Q: The target is a HEPN domain protein from Thermoproteaceae: MSLEVAEEYLKRAEEYLKAARTLLGEGLYNAAAVSAEIAAQLSVKALLIKLGVEPPRTHAVRTLLGVVAKYLGGEAADFAAQYRRELIILEDARSLGQYGVPGVDRERAEIAVKTAEAVVDLVKRLWSR

The starting minibinder is: MTFTFEEALRRAREGTPESAEYMLAFFRAAGSELIDRFKEEFPDAYAEMQLQVAELIERRRAA

Predicted starting complex, target first:
């Protein structure tokens, strides 16, 4: 995996984050939350690829942040602890709306998008280390 | 409007303005079961469809 691949992942993550904000503003809350989760996981995977680490085949953002913490130290772990509840909401976005239960409401979609923004910001801060 | 997996997949791959219109209607009107099955069976196409729909919404707001 190369720096070019890592940069492509980050660019893709930013595209999904922009889409998530647009979908949220249109009231498409399930789609907004899913786009936000994709943005977050791709951004953390981008950072792992930059470090030369094969990303786990997981969608769990907290797991990916745990791997980052092994290589870059405590800021990623502190973030995951501080945003634990919000990251759970974000991780659940892919499965909500199935089984006949109303999916992601406005509040959860807003949390998902805001949390994804924070994850992408964290990745960008750690990118130069 | 009647939605099928085959048509949704075709539209998601085309990326035209007409395809984005179909995809927006798909997100708004197709039953949750059909959308969830599409998401499970064609996750990459579903993800791409979200980008296309978001772009359509942005263009409509700019007009």
């Amino acid at each position: 995996m190369s720096l070019e691949v890592a940069e492509e992942y980050l660019k893709r993550a930013e595209e999904y984050l922009k889409a998530a904000r647009t979908l949220l503003g249109e009231g498409l809350y399930n789609a907004a939350a899913v786009s936000a989760e994709i943005a977050a996981q791709l951004s953390v995977k981008a950072l792992l690829i930059k470090l030369g680490v094969e990303p786990p085949r997981t969608h769990a953002v907290r797991t990916l942040l745990g791997v980052v913490a092994k290589y870059l130290g405590g800021e990623a772990a502190d973030f995951a602890a501080q945003y634990r509840r919000e990251l759970i909401i974000l991780e659940d976005a892919r499965s909500l709306g199935q089984y006949g239960v109303p999916g992601v409401d406005r509040e959860r979609a807003e949390i998902a998008v805001k949390t994804a923004e924070a994850v992408v910001d964290l990745v960008k801060r750690l990118w130069s280390r | 409007m009647t939605f099928t997996f085959e048509e949704a997949l075709r539209r998601a791959r085309e990326g035209t303005p007409e395809s984005a219109e179909y995809m927006l209607a798909f997100f708004r009107a197709a039953g949750s079961e059909l959308i969830d099955r599409f998401k499970e069976e064609f996750p990459d196409a579903y993800a791409e469809m979200q980008l296309q729909v978001a772009e359509l919404i942005e263009r409509r707001r700019a007009a």

A: All structures and effects on binding here come from computational prediction, and none is measured.

Q: The first step changes the binder's Ala54 to Leu and Arg61 to Leu. Ala54 rests against the target's Ala19 and Thr22, and Arg61 forms a salt bridge with its Glu26. Does this weaken or strengthen the grip?

A: It is predicted to weaken it, so the starting design stays the reference. No reliable bound arrangement emerges. Leucine may crowd the space alanine fits, and cannot form the salt bridge.

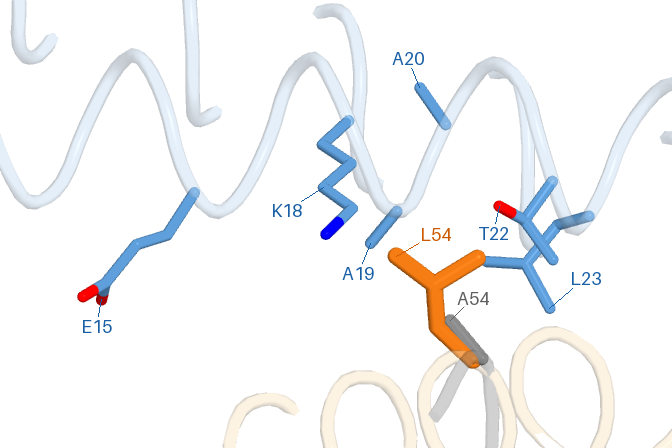
Ala54 to Leu, overlaid on the earlier pose near the target's Ala19 and Thr22, with the old side chain gray, the new one orange and target residues blue. In every panel, a dashed line is a polar contact in that particular model; the discussion ignores those that don't recur across predictions.

Q: The binder's Arg28 and Arg61 both pair with the target's Glu26. How does Arg28 to Trp with Arg61 to Tyr stack up against the reference?

A: Behind it in predicted binding, with the binder's placement uncertain. Removing both positive charges beside an acidic residue is a plausible cause.

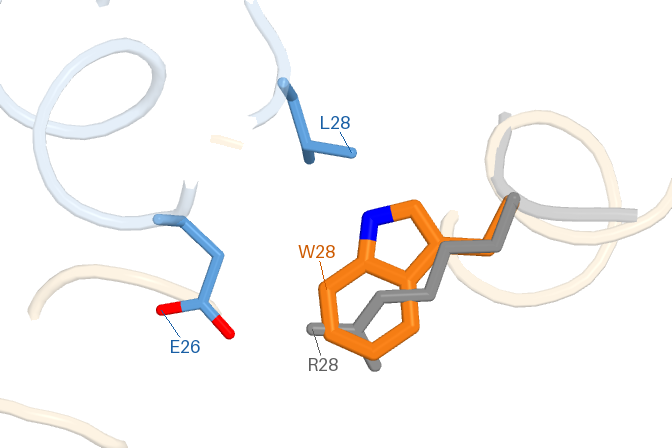
Arg28 to Trp, overlaid on the earlier pose near the target's Glu26 and Leu28.

Q: The binder's Asp36 touches the target's Gln98, while Gln50 touches Val34 and hydrogen bonds to Ser35 and the Ala31 backbone. Could Asp36 to Gln with Gln50 to Leu weaken the interaction?

A: Unlikely; it is predicted to strengthen it greatly, and this becomes the reference. Gln36 lies against the target's Gly97 and Gln98, and Leu50 nestles among Leu23, Ala31, Val34 and Ser35. That mostly nonpolar patch probably suits leucine better than an amide, though this step cannot separate the mutations.

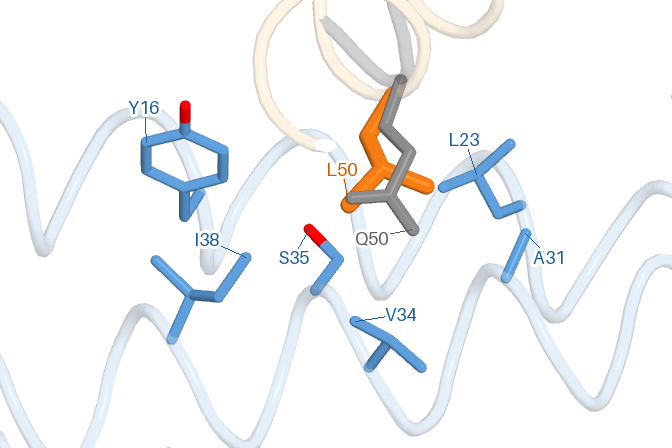
Gln50 to Leu among the target's Leu23, Ala31, Val34 and Ser35.

Q: The binder's Leu24 grazes the target's Leu28, and Tyr46 leans on Val34. Leu24 to Ile with Tyr46 to Val: keep, cut, or indifferent?

A: Cut; predicted binding worsens. Ile24 still only grazes, and Val46 seems too short to reach the target steadily. The binder's Arg28 gains contact with Leu28, but its Gln36 and Glu40 lose their hold on the target's Gly97–Gln98 loop.

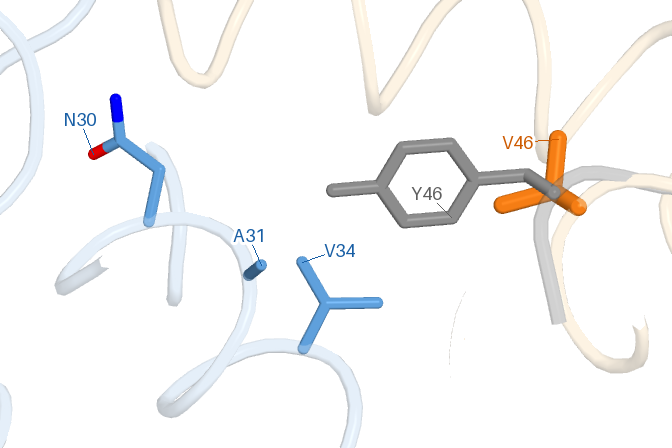
Tyr46 to Val near the target's Asn30, Ala31 and Val34.

Q: The binder's Gln36 meets the target's Gly97 and Gln98, and Leu51 covers Glu15 and Tyr16. Does Gln36 to Glu with Leu51 to Ala sacrifice binding strength?

A: Yes, heavily, by prediction, and no dependable complex forms. Alanine probably leaves a gap over the target's Tyr16, though the added charge at binder position 36 may contribute.

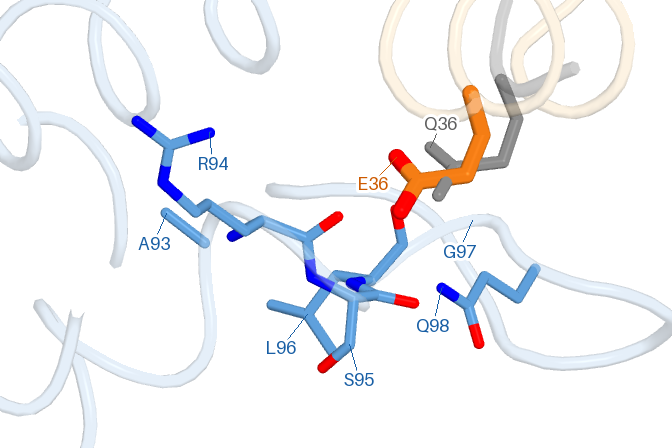
Gln36 to Glu, overlaid on the earlier pose near the target's Gly97 and Gln98.

Q: Does Leu51 to Ile with Arg61 to Met weaken or strengthen the grip? These binder residues provide the contact with the target's Glu15 and Tyr16 and a salt bridge to Glu26.

A: Neither; the predicted grip is essentially unchanged, and the reference stands. Ile51 covers the same residues, while Met61 has no lasting contact. That salt bridge seems dispensable here, perhaps because the binder's Arg28 also pairs with Glu26.

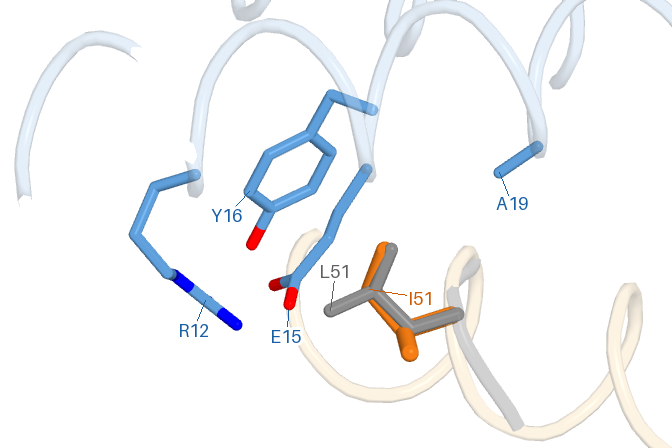
Leu51 to Ile beside the target's Glu15 and Tyr16.

Q: The binder's Leu50 fills the patch around the target's Ala31, and Ile57 rests on Thr22 and Glu26. How does Leu50 to Arg with Ile57 to Leu compare?

A: Far behind the reference in the predictions, with no trustworthy docking. Forcing a long, charged side chain into a nonpolar patch is the likelier problem.

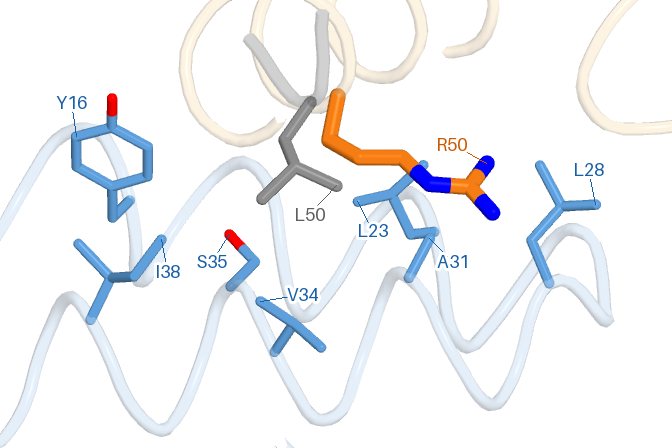
Leu50 to Arg, overlaid on the earlier pose near the target's Leu23, Ala31 and Val34.

Q: The binder's Ala47 touches the target's Tyr16 and hydrogen bonds to it through the backbone. Could Ala47 to Val weaken the interaction, paired with Ile57 to Leu over Thr22 and Glu26?

A: Yes, it is expected to. Leu57 keeps the same partners, and Val47 touches the target's Tyr16 and Ile38 but loses the hydrogen bond. A branched side chain may be too bulky this close to the target.

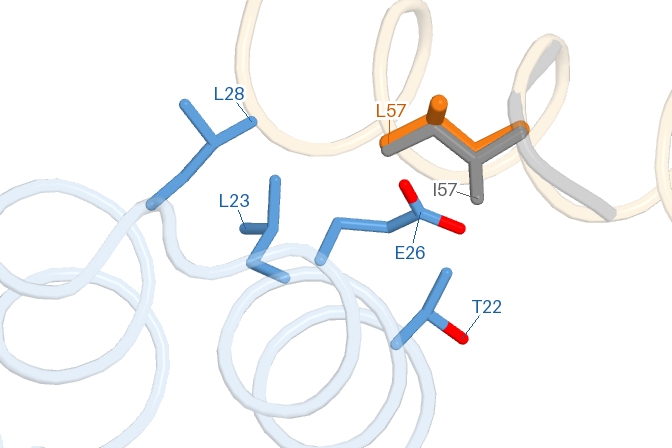
Ile57 to Leu beside the target's Thr22 and Glu26.

Q: The binder's Arg28 pairs with the target's Glu26, and Tyr46 contacts Val34. What is your call on Arg28 to Tyr with Tyr46 to Val?

A: Cut; modelled binding worsens. Tyr28 hydrogen bonds to the target's Glu26 and touches Leu28, but Val46 hardly reaches Val34. The binder also loses Gln36's contact with Gly97 and Glu48's salt bridge to Arg12. Both Val46 variants fall behind, hinting that a large side chain helps there.

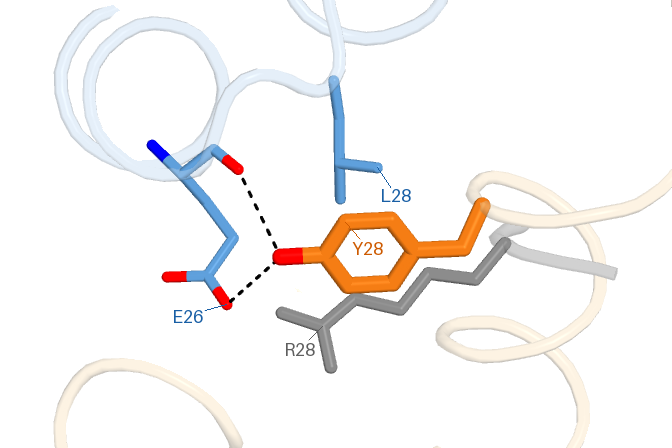
Arg28 to Tyr beside the target's Glu26 and Leu28.

Q: The binder's Arg37 has no regular target partner, while Glu40 touches and hydrogen bonds to the target's Gln98. Does Arg37 to Phe with Glu40 to Thr sacrifice strength?

A: Yes, predicted strength drops. Neither new residue engages the target steadily. Threonine is probably too short to replace glutamate's link to the loop.

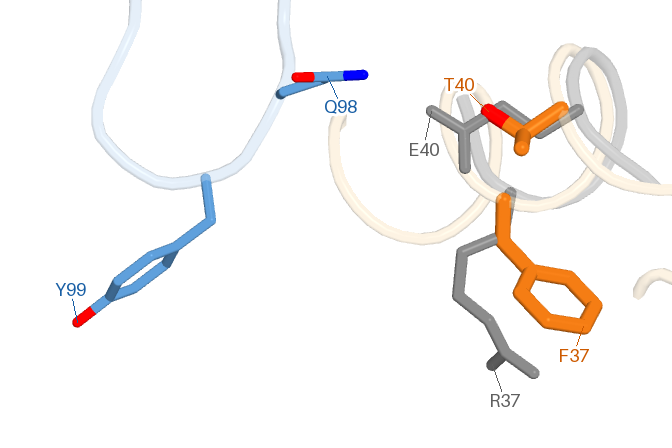
Glu40 to Thr and Arg37 to Phe near the target's Gln98 and Tyr99.

Q: Does Arg28 to Tyr with Leu51 to Val weaken or strengthen the grip? The old binder residues supply a salt bridge to the target's Glu26 and cover for Glu15 and Tyr16.

A: It weakens the predicted grip. Tyr28 hydrogen bonds to the target's Glu26 and touches Leu28, while Val51 keeps Tyr16 but loses Glu15. The missing charge, the shorter reach, or both could be responsible.

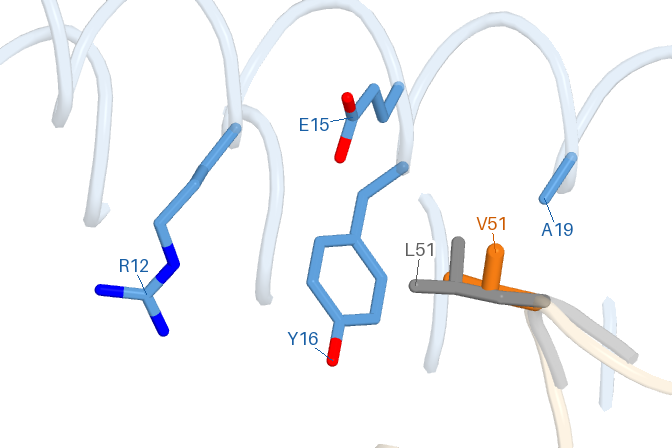
Leu51 to Val near the target's Glu15 and Tyr16.

Q: The binder's Leu24 just brushes the target's Leu28, and Ser32 has no consistent contact. How does Leu24 to Tyr with Ser32 to Arg stack up?

A: Ahead in predicted binding, making it the new reference. Tyr24 hydrogen bonds to the target's Glu26 and lies against it and Leu28, while Arg32 reaches Gly97. The binder's Arg28 adds contact with Leu28 and a hydrogen bond to the Glu26 backbone. The longer side chains seem to extend the interface, though their shares are unclear.

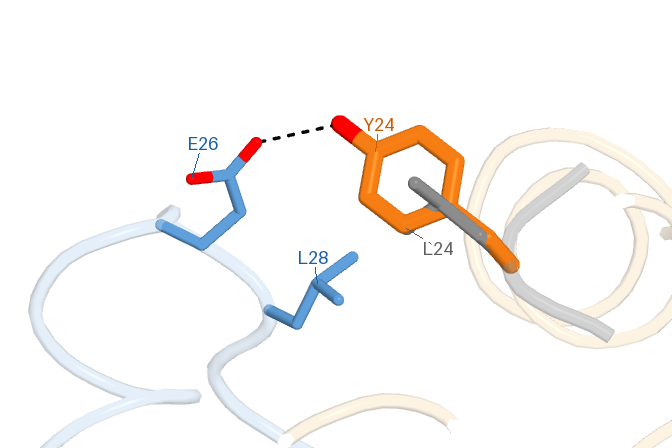
Leu24 to Tyr beside the target's Glu26 and Leu28.

Q: The binder's Tyr46 sits against the target's Val34, and Leu51 against Glu15 and Tyr16. Could Tyr46 to Phe with Leu51 to Gln weaken the interaction?

A: Yes, the predicted loss is large. Phe46 still meets Val34, and Gln51 keeps both neighbors and adds a hydrogen bond to the Glu15 backbone. The binder's Gln36 loses Gln98. The contacts explain little of the drop; position 51 may need nonpolar character, or the Tyr46 hydroxyl may matter.

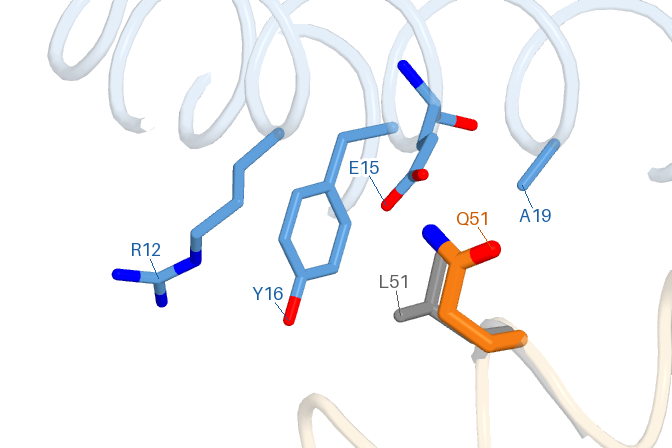
Leu51 to Gln beside the target's Glu15 and Tyr16.

Q: The binder's Tyr24 engages the target's Glu26 and Leu28, and Gln36 now bonds to the Arg94 backbone while touching Gly97 and Gln98. Tyr24 to His with Gln36 to Thr: keep, cut, or indifferent?

A: Cut; computed binding worsens. His24 holds Glu26 but loses Leu28. Thr36 keeps its loop contacts but bonds to the Gly97 backbone instead, and the binder's Lys39 stops nestling against Arg94. Slightly altered seating along the loop may be the cause.

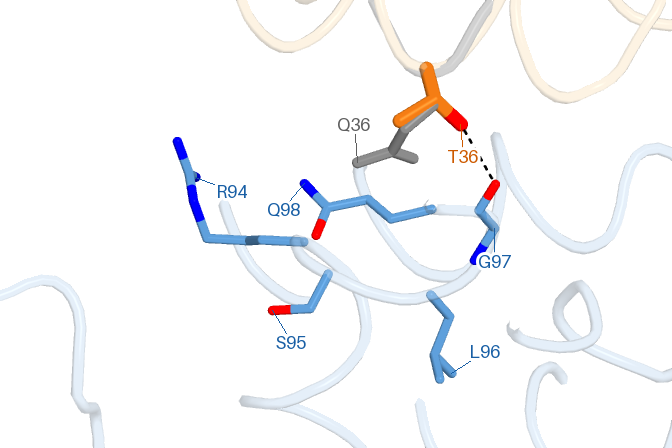
Gln36 to Thr near the target's Arg94, Gly97 and Gln98.

Q: The binder's Ala54 faces the target's Ala19 and Thr22, and Arg61 pairs with Glu26. Does Ala54 to Tyr with Arg61 to Gln sacrifice strength?

A: Yes, according to the prediction. Tyr54 additionally reaches the target's Lys18, but Gln61 only skims Glu26, and the binder's Arg28 loses its salt bridge too. Since methionine was tolerated at 61, I suspect the bulk at 54 displaces the binder.

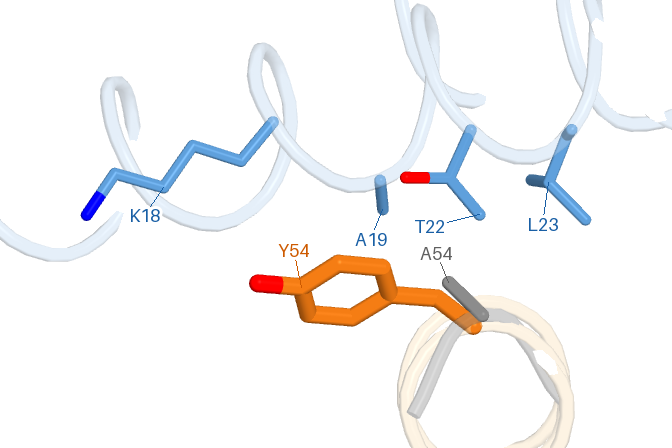
Ala54 to Tyr near the target's Lys18, Ala19 and Thr22.

Q: The binder's Tyr24 hydrogen bonds to the target's Glu26, and Gln36 to the Arg94 backbone. Does reverting both, Tyr24 to Leu and Gln36 to Asp, weaken or strengthen the grip?

A: Neither; predicted binding is about level, so the reference stays. Leu24 grazes the target's Leu28, Asp36 touches only Gly97, and the binder's Arg28 loses its added contacts. Possibly in compensation, Arg32 trades Gly97 for a hydrogen bond to the target's Val101 backbone, and Lys39 settles against Leu96. This suggests that Leu50 and Arg32, the remaining changes from the start, supply most of the gain.

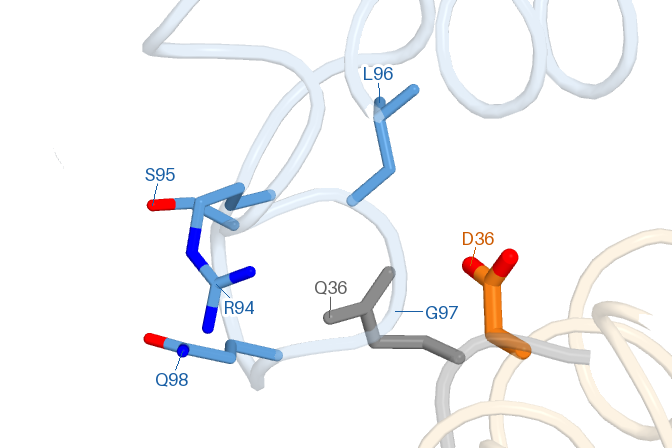
Gln36 to Asp near the target's Arg94, Gly97 and Gln98.

Q: The binder's Tyr24 contacts the target's Glu26 and Leu28, and Arg32 contacts Gly97. How does Tyr24 to Leu with Arg32 to Pro compare with the reference?

A: Behind it, as modelled. Leu24 makes only glancing contact, Arg28 again loses its added contacts, and Pro32 has no steady partner. Leu24 was tolerated in the previous step, so losing arginine's reach, or stiffening the helix with proline, is the likelier cause.

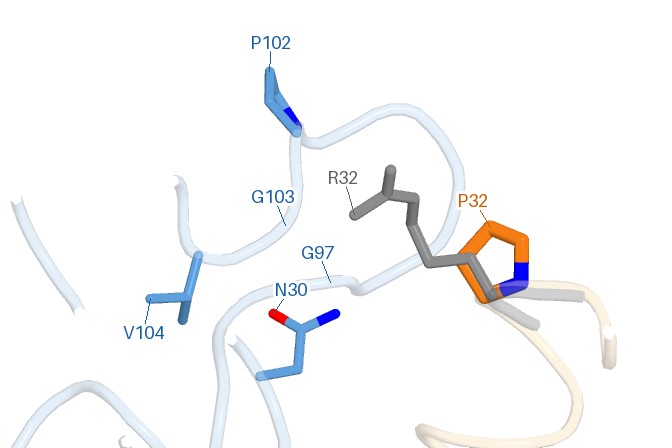
Arg32 to Pro near the target's Gly97 and Pro102.

Q: The binder's Ala47 touches and bonds to the target's Tyr16, and Arg61 pairs with Glu26. Could Ala47 to Pro with Arg61 to Lys weaken the interaction?

A: Yes, it is predicted to weaken it severely. Pro47 keeps both links to Tyr16 and adds Ile38, Lys61 finds no stable partner, and the binder's Lys39 stops lying against Arg94. These shifts hardly explain so large a drop; proline may strain the helix.

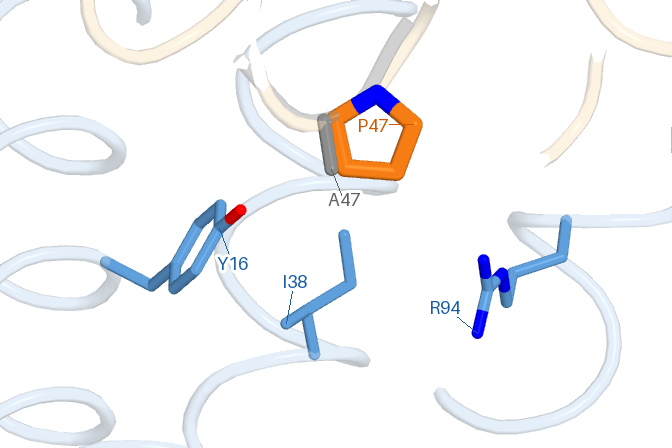
Ala47 to Pro near the target's Tyr16, Ile38 and Arg94.

Q: The binder's Tyr24 meets the target's Glu26 and Leu28, and Leu50 sits among Leu23, Ala31, Val34 and Ser35. What is your call on Tyr24 to Leu with Leu50 to Gln?

A: Cut; predicted binding worsens sharply, and the binder has no convincing placement. With Leu24 tolerated in an earlier variant, this points to the polar glutamine in the nonpolar patch.

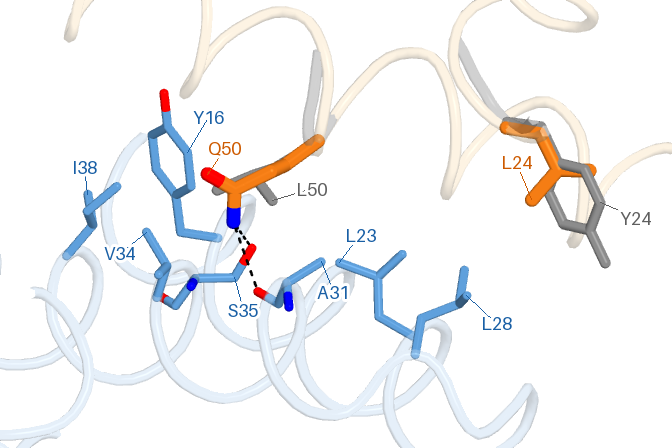
Leu50 to Gln and Tyr24 to Leu, overlaid on the earlier pose near the target's Leu23, Leu28, Ala31 and Val34.

Q: Which design is best overall?

A: The one carrying Leu24 to Tyr, Ser32 to Arg, Asp36 to Gln and Gln50 to Leu. It is predicted to bind far better than the start, with a confidently modelled interface: MTFTFEEALRRAREGTPESAEYMYAFFRAAGRELIQRFKEEFPDAYAEMLLQVAELIERRRAA

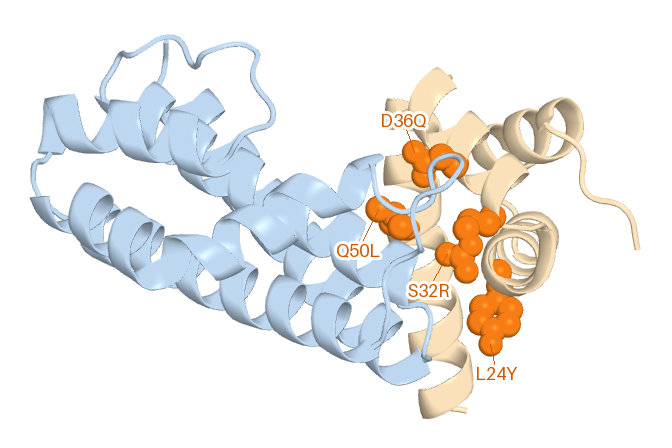
The final complex, with the target pale blue, the binder pale orange and side chains that differ from the start as orange spheres.

Q: What does this target want from a binder?

A: The predictions favor a nonpolar core on the binder's fourth helix. The best-supported choice is leucine at 50, against the target's Leu23, Ala31, Val34 and Ser35. Around it, they favor leucine or isoleucine at 51 over the target's Glu15 and Tyr16, small alanines at 47 and 54, and tyrosine at 46 against Val34.

At the edges, they favor long polar side chains: the binder's Arg28 for the target's Glu26, and Arg32, Lys39 and Glu40 along the stretch from Arg94 to Gln98, though Lys39 is never varied. The binder's Tyr24, Gln36 and Arg61 appear more negotiable.

They disfavor polar or charged residues at binder position 50, small or polar ones at 51, bulk at 47 and 54, valine at 46, aromatic replacements at 28, and proline at 32 or 47. Because every step pairs mutations, these preferences remain inferences.